# Mutating a nanobody against a ChlI/MoxR AAA lid domain

The target was a ChlI/MoxR AAA lid domain-containing protein from the TACK group.

Target sequence: MKKYIVEIVNKIRSMKEIRIGPGPRASIWLYKGSRALAFIEGRGYVIPDDVKKIALLAIPHRFKLKPEVDIEPIEIVRKALEEVEVPKL

Starting nanobody, numbered sequentially: QVQLQESGGGLVQAGGSLRLSCAASGYTFDFDATGWYRQAPGKEREFVAAIFLGGVPYYADSVKGRFTISRDNAKNTVYLQMNSLKPEDTAVYYCAAMELSPGTKDYWGQGTQVTVSS

Here is the predicted structure of the unmutated complex.
């Protein structure tokens, strides 16, 4: 699951709409947040859906778009999640 | 060592508001999540809301749009603002905190009664 988290953050950093990508703490927040969500859901393991939920909640506020871009930040995260390969468990 | 103390519970009329507080003592900066569960008589304890490391809130569907969780790091306190309260929100509300490293440890408060009357 750590590789998937890093790939999501790196995908967002690489998108042409991005002026300033998510900082290094973004991966930590995804990792710890997805573990906490799994625990709340009664699981001892993280699934890809946990990571996706946390990403949509946490990441739209952690990057800056170029001034000419007229897209909501959450839509950038949705696009990144669609483009990153979901690991099979 | 770690202690969680709830406050702010009480009796309120339907449609009213209440703010619960959960103050942590002992040490406080390593919680991966802090939040609230509730238990009504004859029912299982259920998740209400949590705030994750980095300030990310997460809510049960039954309270979305009515409850807001927040954290004051300077006071080591997590708040639950409960608006538009309904009789079905009547329960004992427990503060809970979670440390996921090393291993999983959870900490629980004593609970505070919230009663919502018609």
């Amino acid at each position: 699951m750590k590789k998937y988290i890093v790939e999501i953050v790196n995908k967002i950093r690489s998108m042409k709409e991005i002026r300033i990508g998510p900082g290094p703490r973004a991966s930590i927040w995804l990792y710890k947040g997805s573990r906490a969500l799994a625990f709340i859901e009664g699981r001892g393991y993280v699934i890809p859906d946990d990571v996706k939920k946390i990403a949509l909640l946490a990441i739209p506020h952690r990057f800056k778009l170029k001034p000419e871009v007229d897209i909501e930040p959450i839509e950038i995260v949705r696009k990144a999640l669609e483009e990153v390969e979901v690991p099979k468990l | 060592q770690v202690q969680l103390q709830e406050s702010g519970g009480g009796l309120v009329q339907a449609g009213g508001s209440l703010r619960l507080s959960c103050a942590a003592s002992g040490y406080t900066f390593d919680f991966d999540a802090t939040g609230w569960y509730r238990q009504a008589p004859g029912k299982e304890r259920e998740f209400v809301a949590a705030i994750f490391l980095g300030g990310v809130p997460y809510y049960a569907d039954s309270v979305k749009g009515r409850f807001t969780i927040s954290r004051d790091n300077a006071k080591n306190t997590v708040y639950l603002q409960m608006n538009s309260l309904k009789p079905e929100d009547t329960a004992v509300y427990y503060c809970a905190a979670m440390e996921l490293s090393p291993g999983t440890k959870d900490y629980w408060g004593q609970g505070t009664q919230v009663t919502v009357s018609s």

Every structure and binding outcome described here was computed rather than measured.

## G54Q+Y58W

The prediction for G54Q+Y58W was that binding fell sharply relative to the starting nanobody, the first template. In the nanobody's CDR2, the G54 backbone had hydrogen-bonded to target R62, while Y58 lay against target L37 and hydrogen-bonded to E41. Tryptophan lacks the tyrosine hydroxyl and glutamine needs more room than glycine, but no reliable pose emerged to distinguish these possible costs.

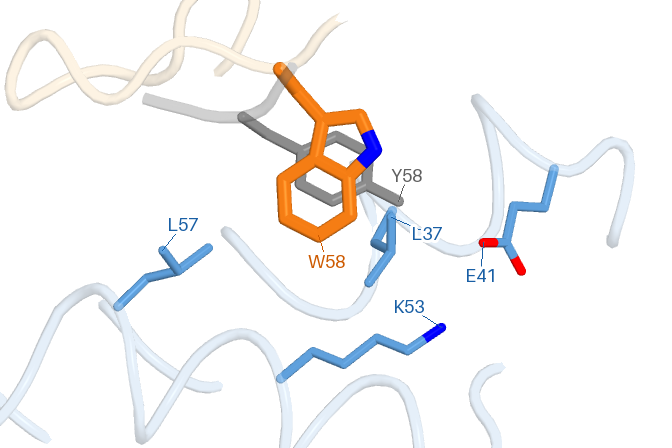
Y58W beside target L37, E41, K53 and L57, with the old side chain gray, the new one orange and target residues blue. Each close-up shows one of several predicted models, with close polar atoms joined by dashes; the text follows the consensus of the predictions, so the two can differ.

## D32S+P57V+T104W

With D32S+P57V+T104W, predicted binding went down. Nanobody D32, in CDR1, had formed a salt bridge with target K32, which serine cannot do. The nanobody's P57 had only grazed target L57, and its T104, in CDR3, had rested on target F39. The variant's placement was uncertain, leaving the cause open.

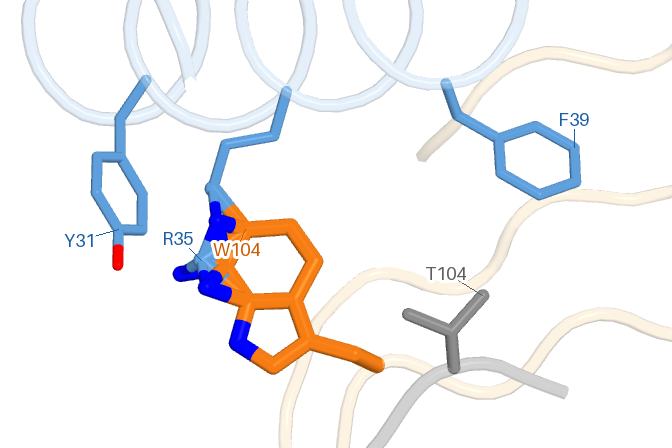
T104W with target Y31, R35 and F39.

## M98G+L100Q+T104I

Introducing M98G+L100Q+T104I brought a decline in predicted binding, and the pose moved. Glycine gave up methionine's contacts with target F39 and I40. Glutamine kept the backbone hydrogen bond to target R35 but lost leucine's packing against R35 and A36, and isoleucine scarcely reached F39. CDR3 apparently needed its nonpolar contact with this helix.

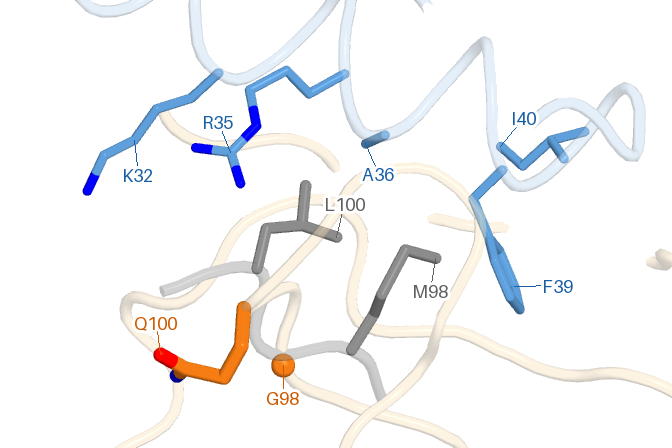
L100Q and M98G with target R35, A36, F39 and I40.

## D32I+L53T+G54R+P57R

The call for D32I+L53T+G54R+P57R was far weaker predicted binding, with no dependable pose. The mutations removed the acidic partner of target K32 and shortened the leucine lying against that lysine. They also put two arginines into CDR2, where repulsion from target R62 was a plausible further penalty.

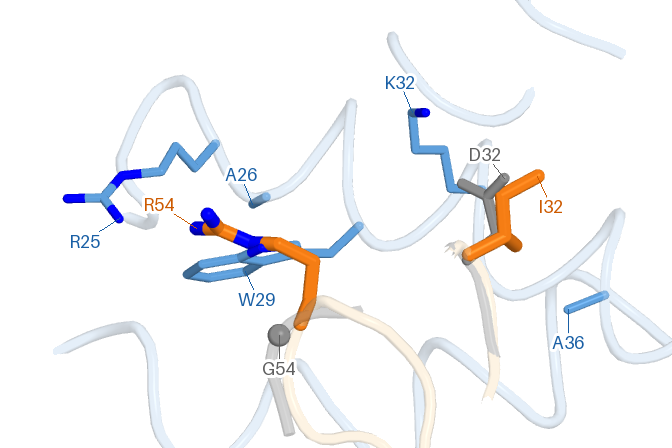
D32I and G54R, overlaid on the template's pose, with target R25, W29, K32 and A36.

## D32N+F52N+L53I+L100I

What happened with D32N+F52N+L53I+L100I was a steep drop in predicted binding. Nanobody F52 had covered a hydrophobic patch of target A36, L37, I40 and I54, a poor setting for polar asparagine. The charge facing target K32 also disappeared, and two contacting leucines changed shape. The model could not place this variant reliably.

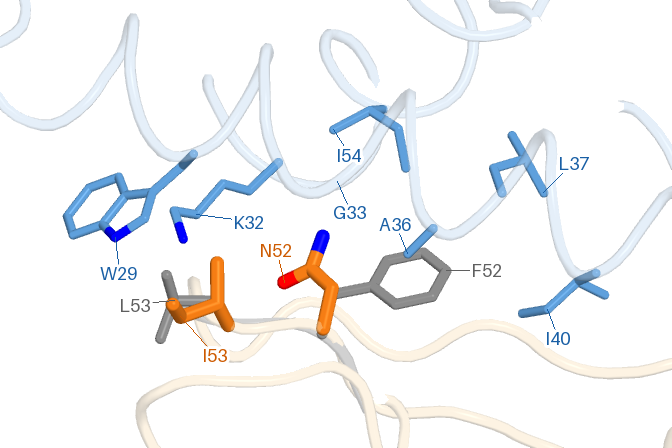
F52N and L53I, overlaid on the template's pose, with target K32, A36, L37, I40 and I54.

## A33Y+V56I+Y58V

A33Y+V56I+Y58V produced a large decline in modelled binding and no trustworthy pose. Tyrosine added bulk where nanobody A33 had brushed target A36, and isoleucine enlarged the valine seated against target L57 and A58. Valine at nanobody position 58 could not hydrogen-bond through its side chain to target E41. Crowding or the missing bond may have been responsible.

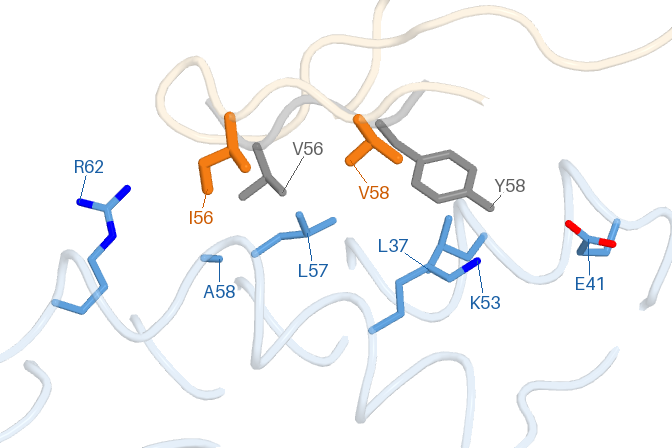
Y58V and V56I with target L37, E41, L57 and A58.

## A50G+L53T+Y58F+L100N

For A50G+L53T+Y58F+L100N, the prediction was that binding was far down. Phenylalanine retained the ring that had met target L37 but lacked a hydroxyl for E41. The other mutations reduced nonpolar surface facing target I40, K32, R35 and A36. With the pose unresolved, the hydroxyl's own contribution could not be judged.

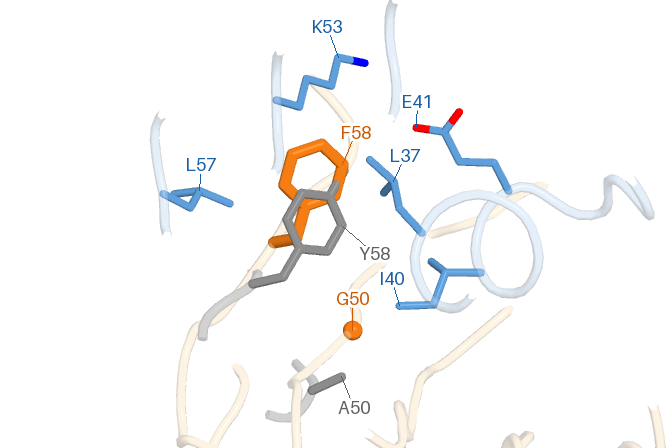
Y58F and A50G with target L37, I40 and E41.

## A50L+L53T+V56L+M98L

Under A50L+L53T+V56L+M98L, expected binding went down sharply, and no convincing complex formed. The template residues had faced target I40, K32, L57 with A58, and F39 with I40, respectively. All three new leucines preserved hydrophobicity, so shape may have mattered, although the polar threonine was another possible cause.

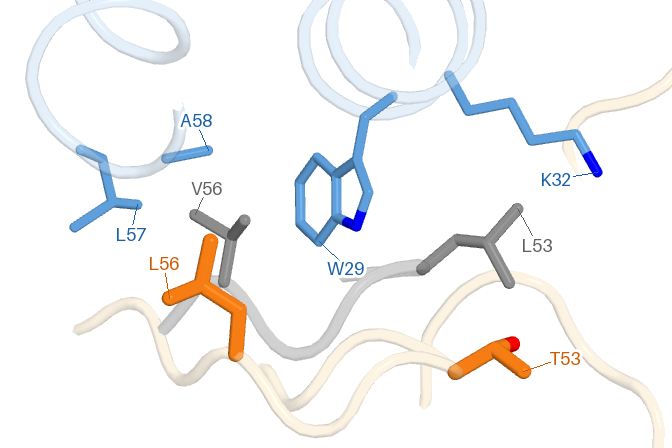
V56L and L53T with target W29, K32, L57 and A58.

## F52W+L53R+G54Y+Y58M

Introducing F52W+L53R+G54Y+Y58M gave a large loss of predicted binding. Larger rings replaced the phenylalanine over the target's A36 patch and the glycine beside R62. Arginine brought positive charge toward target K32, and methionine removed the hydroxyl that had bonded to E41. Any of these could have unseated CDR2, and the pose was too uncertain to say which.

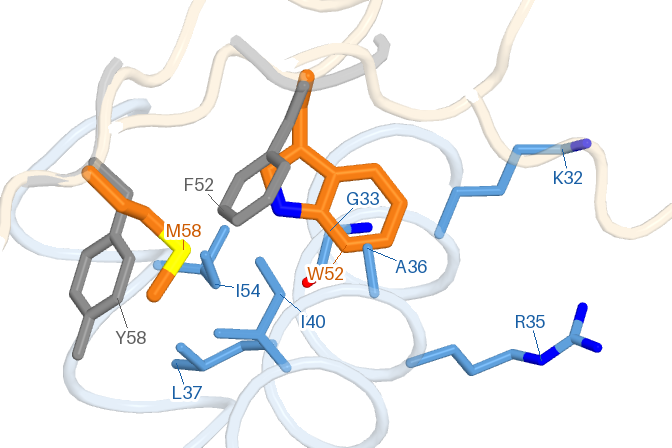
F52W and Y58M, overlaid on the template's pose, with target A36, L37, I40 and I54.

## F52L+G54A+M98I

The call for F52L+G54A+M98I was that predicted binding rose, and this variant became the template. Alanine's methyl group reached target W29 while the backbone bond to R62 survived. Leucine retained only target L37 from phenylalanine's broad patch, and isoleucine met A36 and F39 instead of F39 and I40. Nanobody D106 also settled against F39. The fit may have improved overall, but no single mutation could be credited.

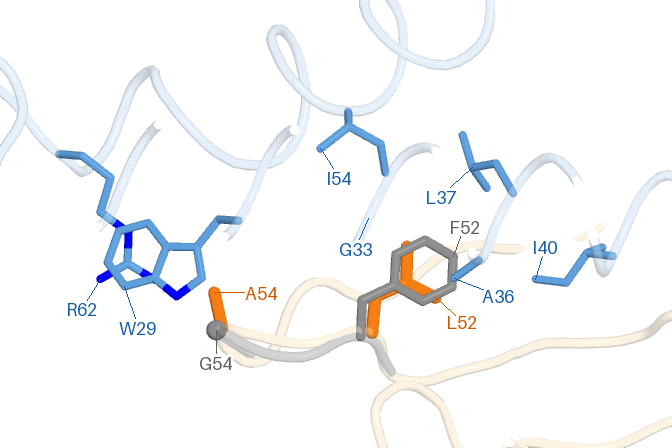
F52L and G54A with target W29, A36, L37, I40 and R62.

## G55D+D106M

With G55D+D106M, predicted binding went up, and both mutations were carried forward. Methionine replaced a carboxylate against target F39, a likely better match for an aromatic ring, and nanobody L100 gained contact with F39 too. The new D55 found no consistent partner. The gain came even though the salt bridge to target K32 lapsed and nanobody I98 left target A36.

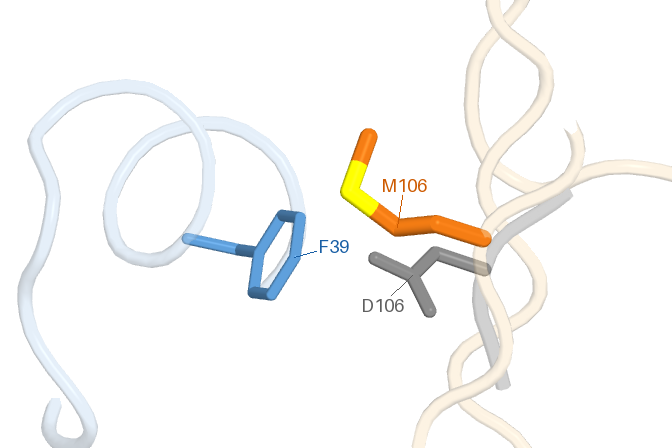
D106M with target F39.

## D32S+T104V

D32S+T104V brought a decline in modelled binding. Nanobody D32 now only skimmed target K32 and A36, and serine kept just the latter contact. Valine met target F39 as threonine had. Nanobody I98 gained target I40, but L100 lost F39. That loss, or removal of the charge near K32, may have contributed.

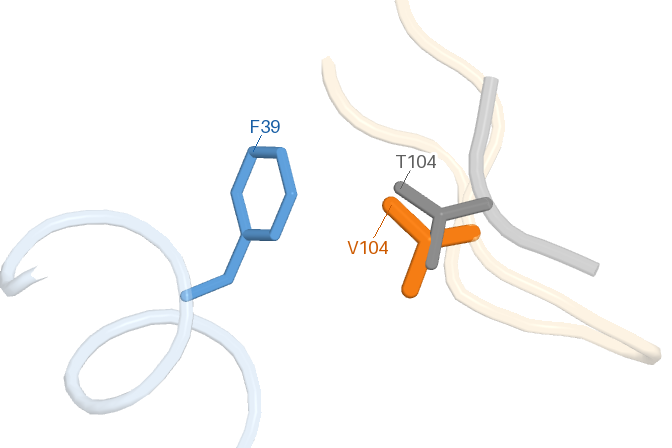
T104V with target F39.

## A54V+Y58N+T104V+M106L

The prediction for A54V+Y58N+T104V+M106L was far weaker binding. Tyrosine had lain against target L37 and I40 and bonded to E41, whereas the shorter asparagine hardly reached them. The nanobody's V54 added target A58 to its W29 contact, but V56 lost A58. Both CDR3 replacements still met target F39. The salt bridge to K32 returned and nanobody L52 gained target A36, evidently without compensating.

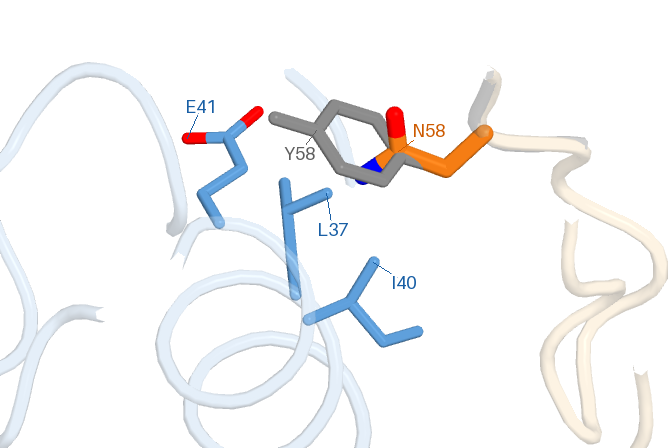
Y58N with target L37, I40 and E41, the template overlaid on the variant's pose.

## A54G+T104P+M106V

With A54G+T104P+M106V, predicted binding stayed about level, and the template was retained. Glycine lost alanine's contact with target W29 but made the backbone bond to R62, which was not steady in this template. Proline and valine both maintained contact with target F39, suggesting that its ring accepted several side-chain shapes.

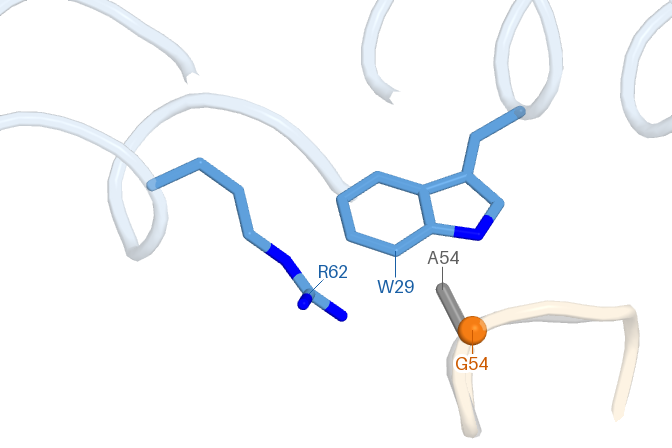
A54G with target W29 and R62.

## Y58K+P102Y

Introducing Y58K+P102Y lowered predicted binding. Lysine formed a salt bridge with target E41 and still met L37, but lost tyrosine's contact with I40. Nanobody L52 gained target A36, and position 102 in CDR3 had no lasting contact before or after. The ion pair was probably a poor exchange for a ring that combined packing with hydrogen bonding.

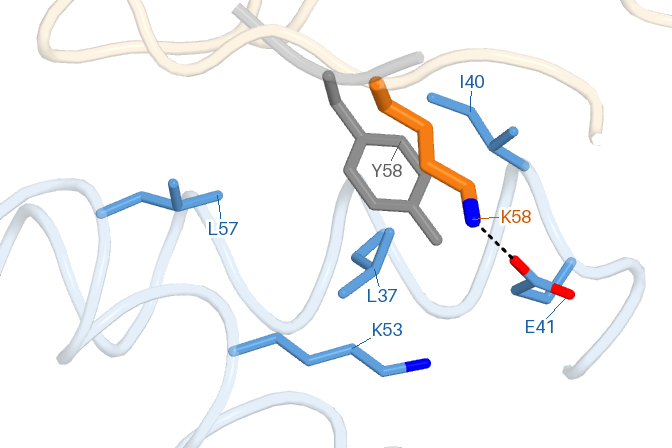
Y58K with target L37, I40 and E41.

## A50Y+L52I+Y58R+L100F

The call for A50Y+L52I+Y58R+L100F was a steep fall in predicted binding, without a credible pose. Aromatic rings replaced the alanine near target I40 and the leucine fitted against R35, A36 and F39, possibly crowding the helix. Isoleucine reshaped a residue in light contact with the target's A36 patch, and arginine displaced the tyrosine serving L37, I40 and E41.

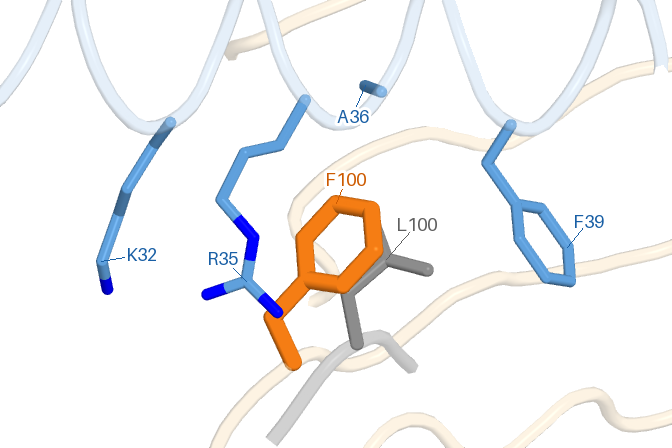
L100F with target K32, R35, A36 and F39.

## F29S+L53V+T104G+M106Q

Under F29S+L53V+T104G+M106Q, expected binding held roughly steady, so the template stood. Valine kept leucine's contact with target K32 and added W29. Glycine abandoned target F39, while glutamine stayed against it. Nanobody position 29 made no persistent contact in either form. Small gains and losses may have cancelled.

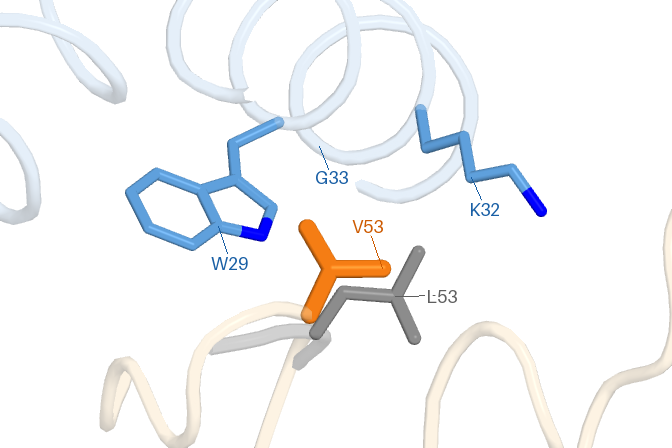
L53V with target W29, K32 and G33.

## A54T+M106Y

A54T+M106Y gave a large decline in predicted binding. Threonine lost alanine's contact with target W29, while tyrosine still met F39. Salt bridges appeared from nanobody D32 to target K32 and from nanobody D55 to target R62. A branched residue may have fitted poorly beside W29, but the contacts did not explain so large a loss.

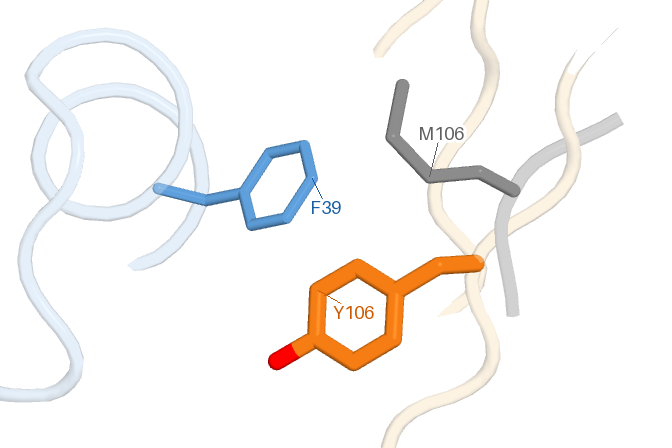
M106Y with target F39.

## L53V+P57L+P102Y+T104P

For L53V+P57L+P102Y+T104P, the prediction was that binding went up, and the variant became the template. Valine again spanned target W29 and K32, proline rested against F39, and nanobody L52 gained target A36. The new leucine only grazed target L57, and the tyrosine found no steady partner. L53V and T104P had each appeared in a neutral variant and P102Y in a weaker one, so the gain could not be assigned to one mutation.

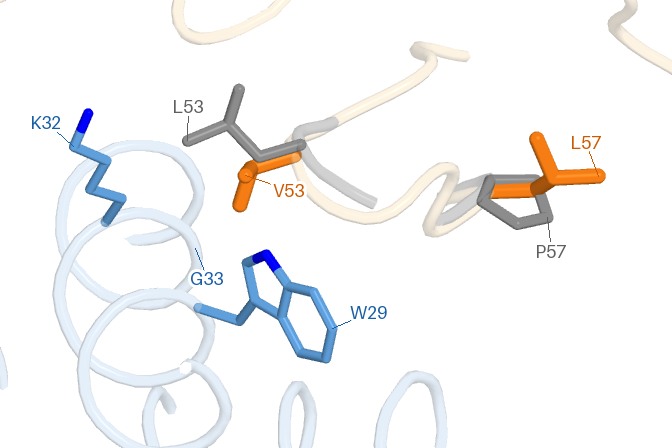
L53V and P57L with target W29, K32 and G33.

## The resulting nanobody and the target's preferences

This last template was the best design overall. It carried F52L+L53V+G54A+G55D+P57L+M98I+P102Y+T104P+D106M, had a confidently modelled interface, and was predicted to bind far better than the starting nanobody.

Final sequence: QVQLQESGGGLVQAGGSLRLSCAASGYTFDFDATGWYRQAPGKEREFVAAILVADVLYYADSVKGRFTISRDNAKNTVYLQMNSLKPEDTAVYYCAAIELSYGPKMYWGQGTQVTVSS

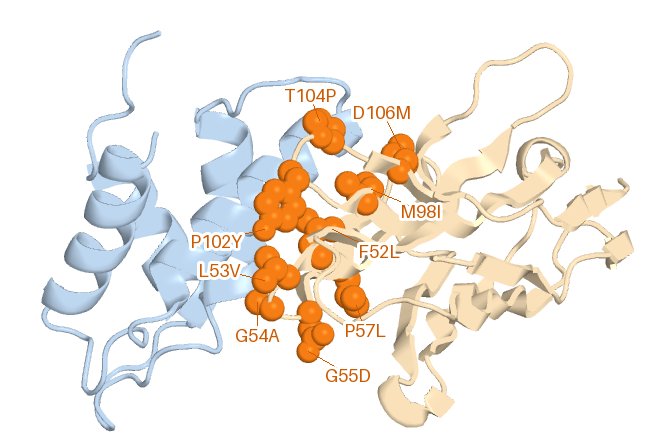
The final complex, with the target pale blue, the nanobody pale orange and side chains that differ from the start as orange spheres.

The predictions favored nonpolar coverage of the target helix running from W29 to E41. Nanobody I98, L100, P104 and M106 surrounded target F39, with L100 also contacting A36 and bonding through its backbone to R35. Framework F47 joined I98 against target I40. Nanobody positions 104 and 106 tolerated some variety, whereas every variant that replaced L100 fared worse.

In CDR2, the predictions favored compact aliphatic residues: L52 against target A36, V53 against W29 and K32, and V56 against L57 and A58. Nanobody position 54 suited glycine or alanine, both able to make the backbone bond to target R62. Tyrosine was preferred at nanobody position 58, pairing a ring for target L37 with a hydroxyl for E41.

The predictions argued against anything larger than alanine at nanobody position 54, and against replacing A50, V56, Y58 or L100, although these changes always came with other mutations. Variants lacking nanobody D32 also fared worse, even though its salt bridge was absent from the final interface. Additional salt bridges did not rescue variants that lost packing at nanobody positions 54 or 58, suggesting that this target rewarded close nonpolar fit more than extra charge pairing.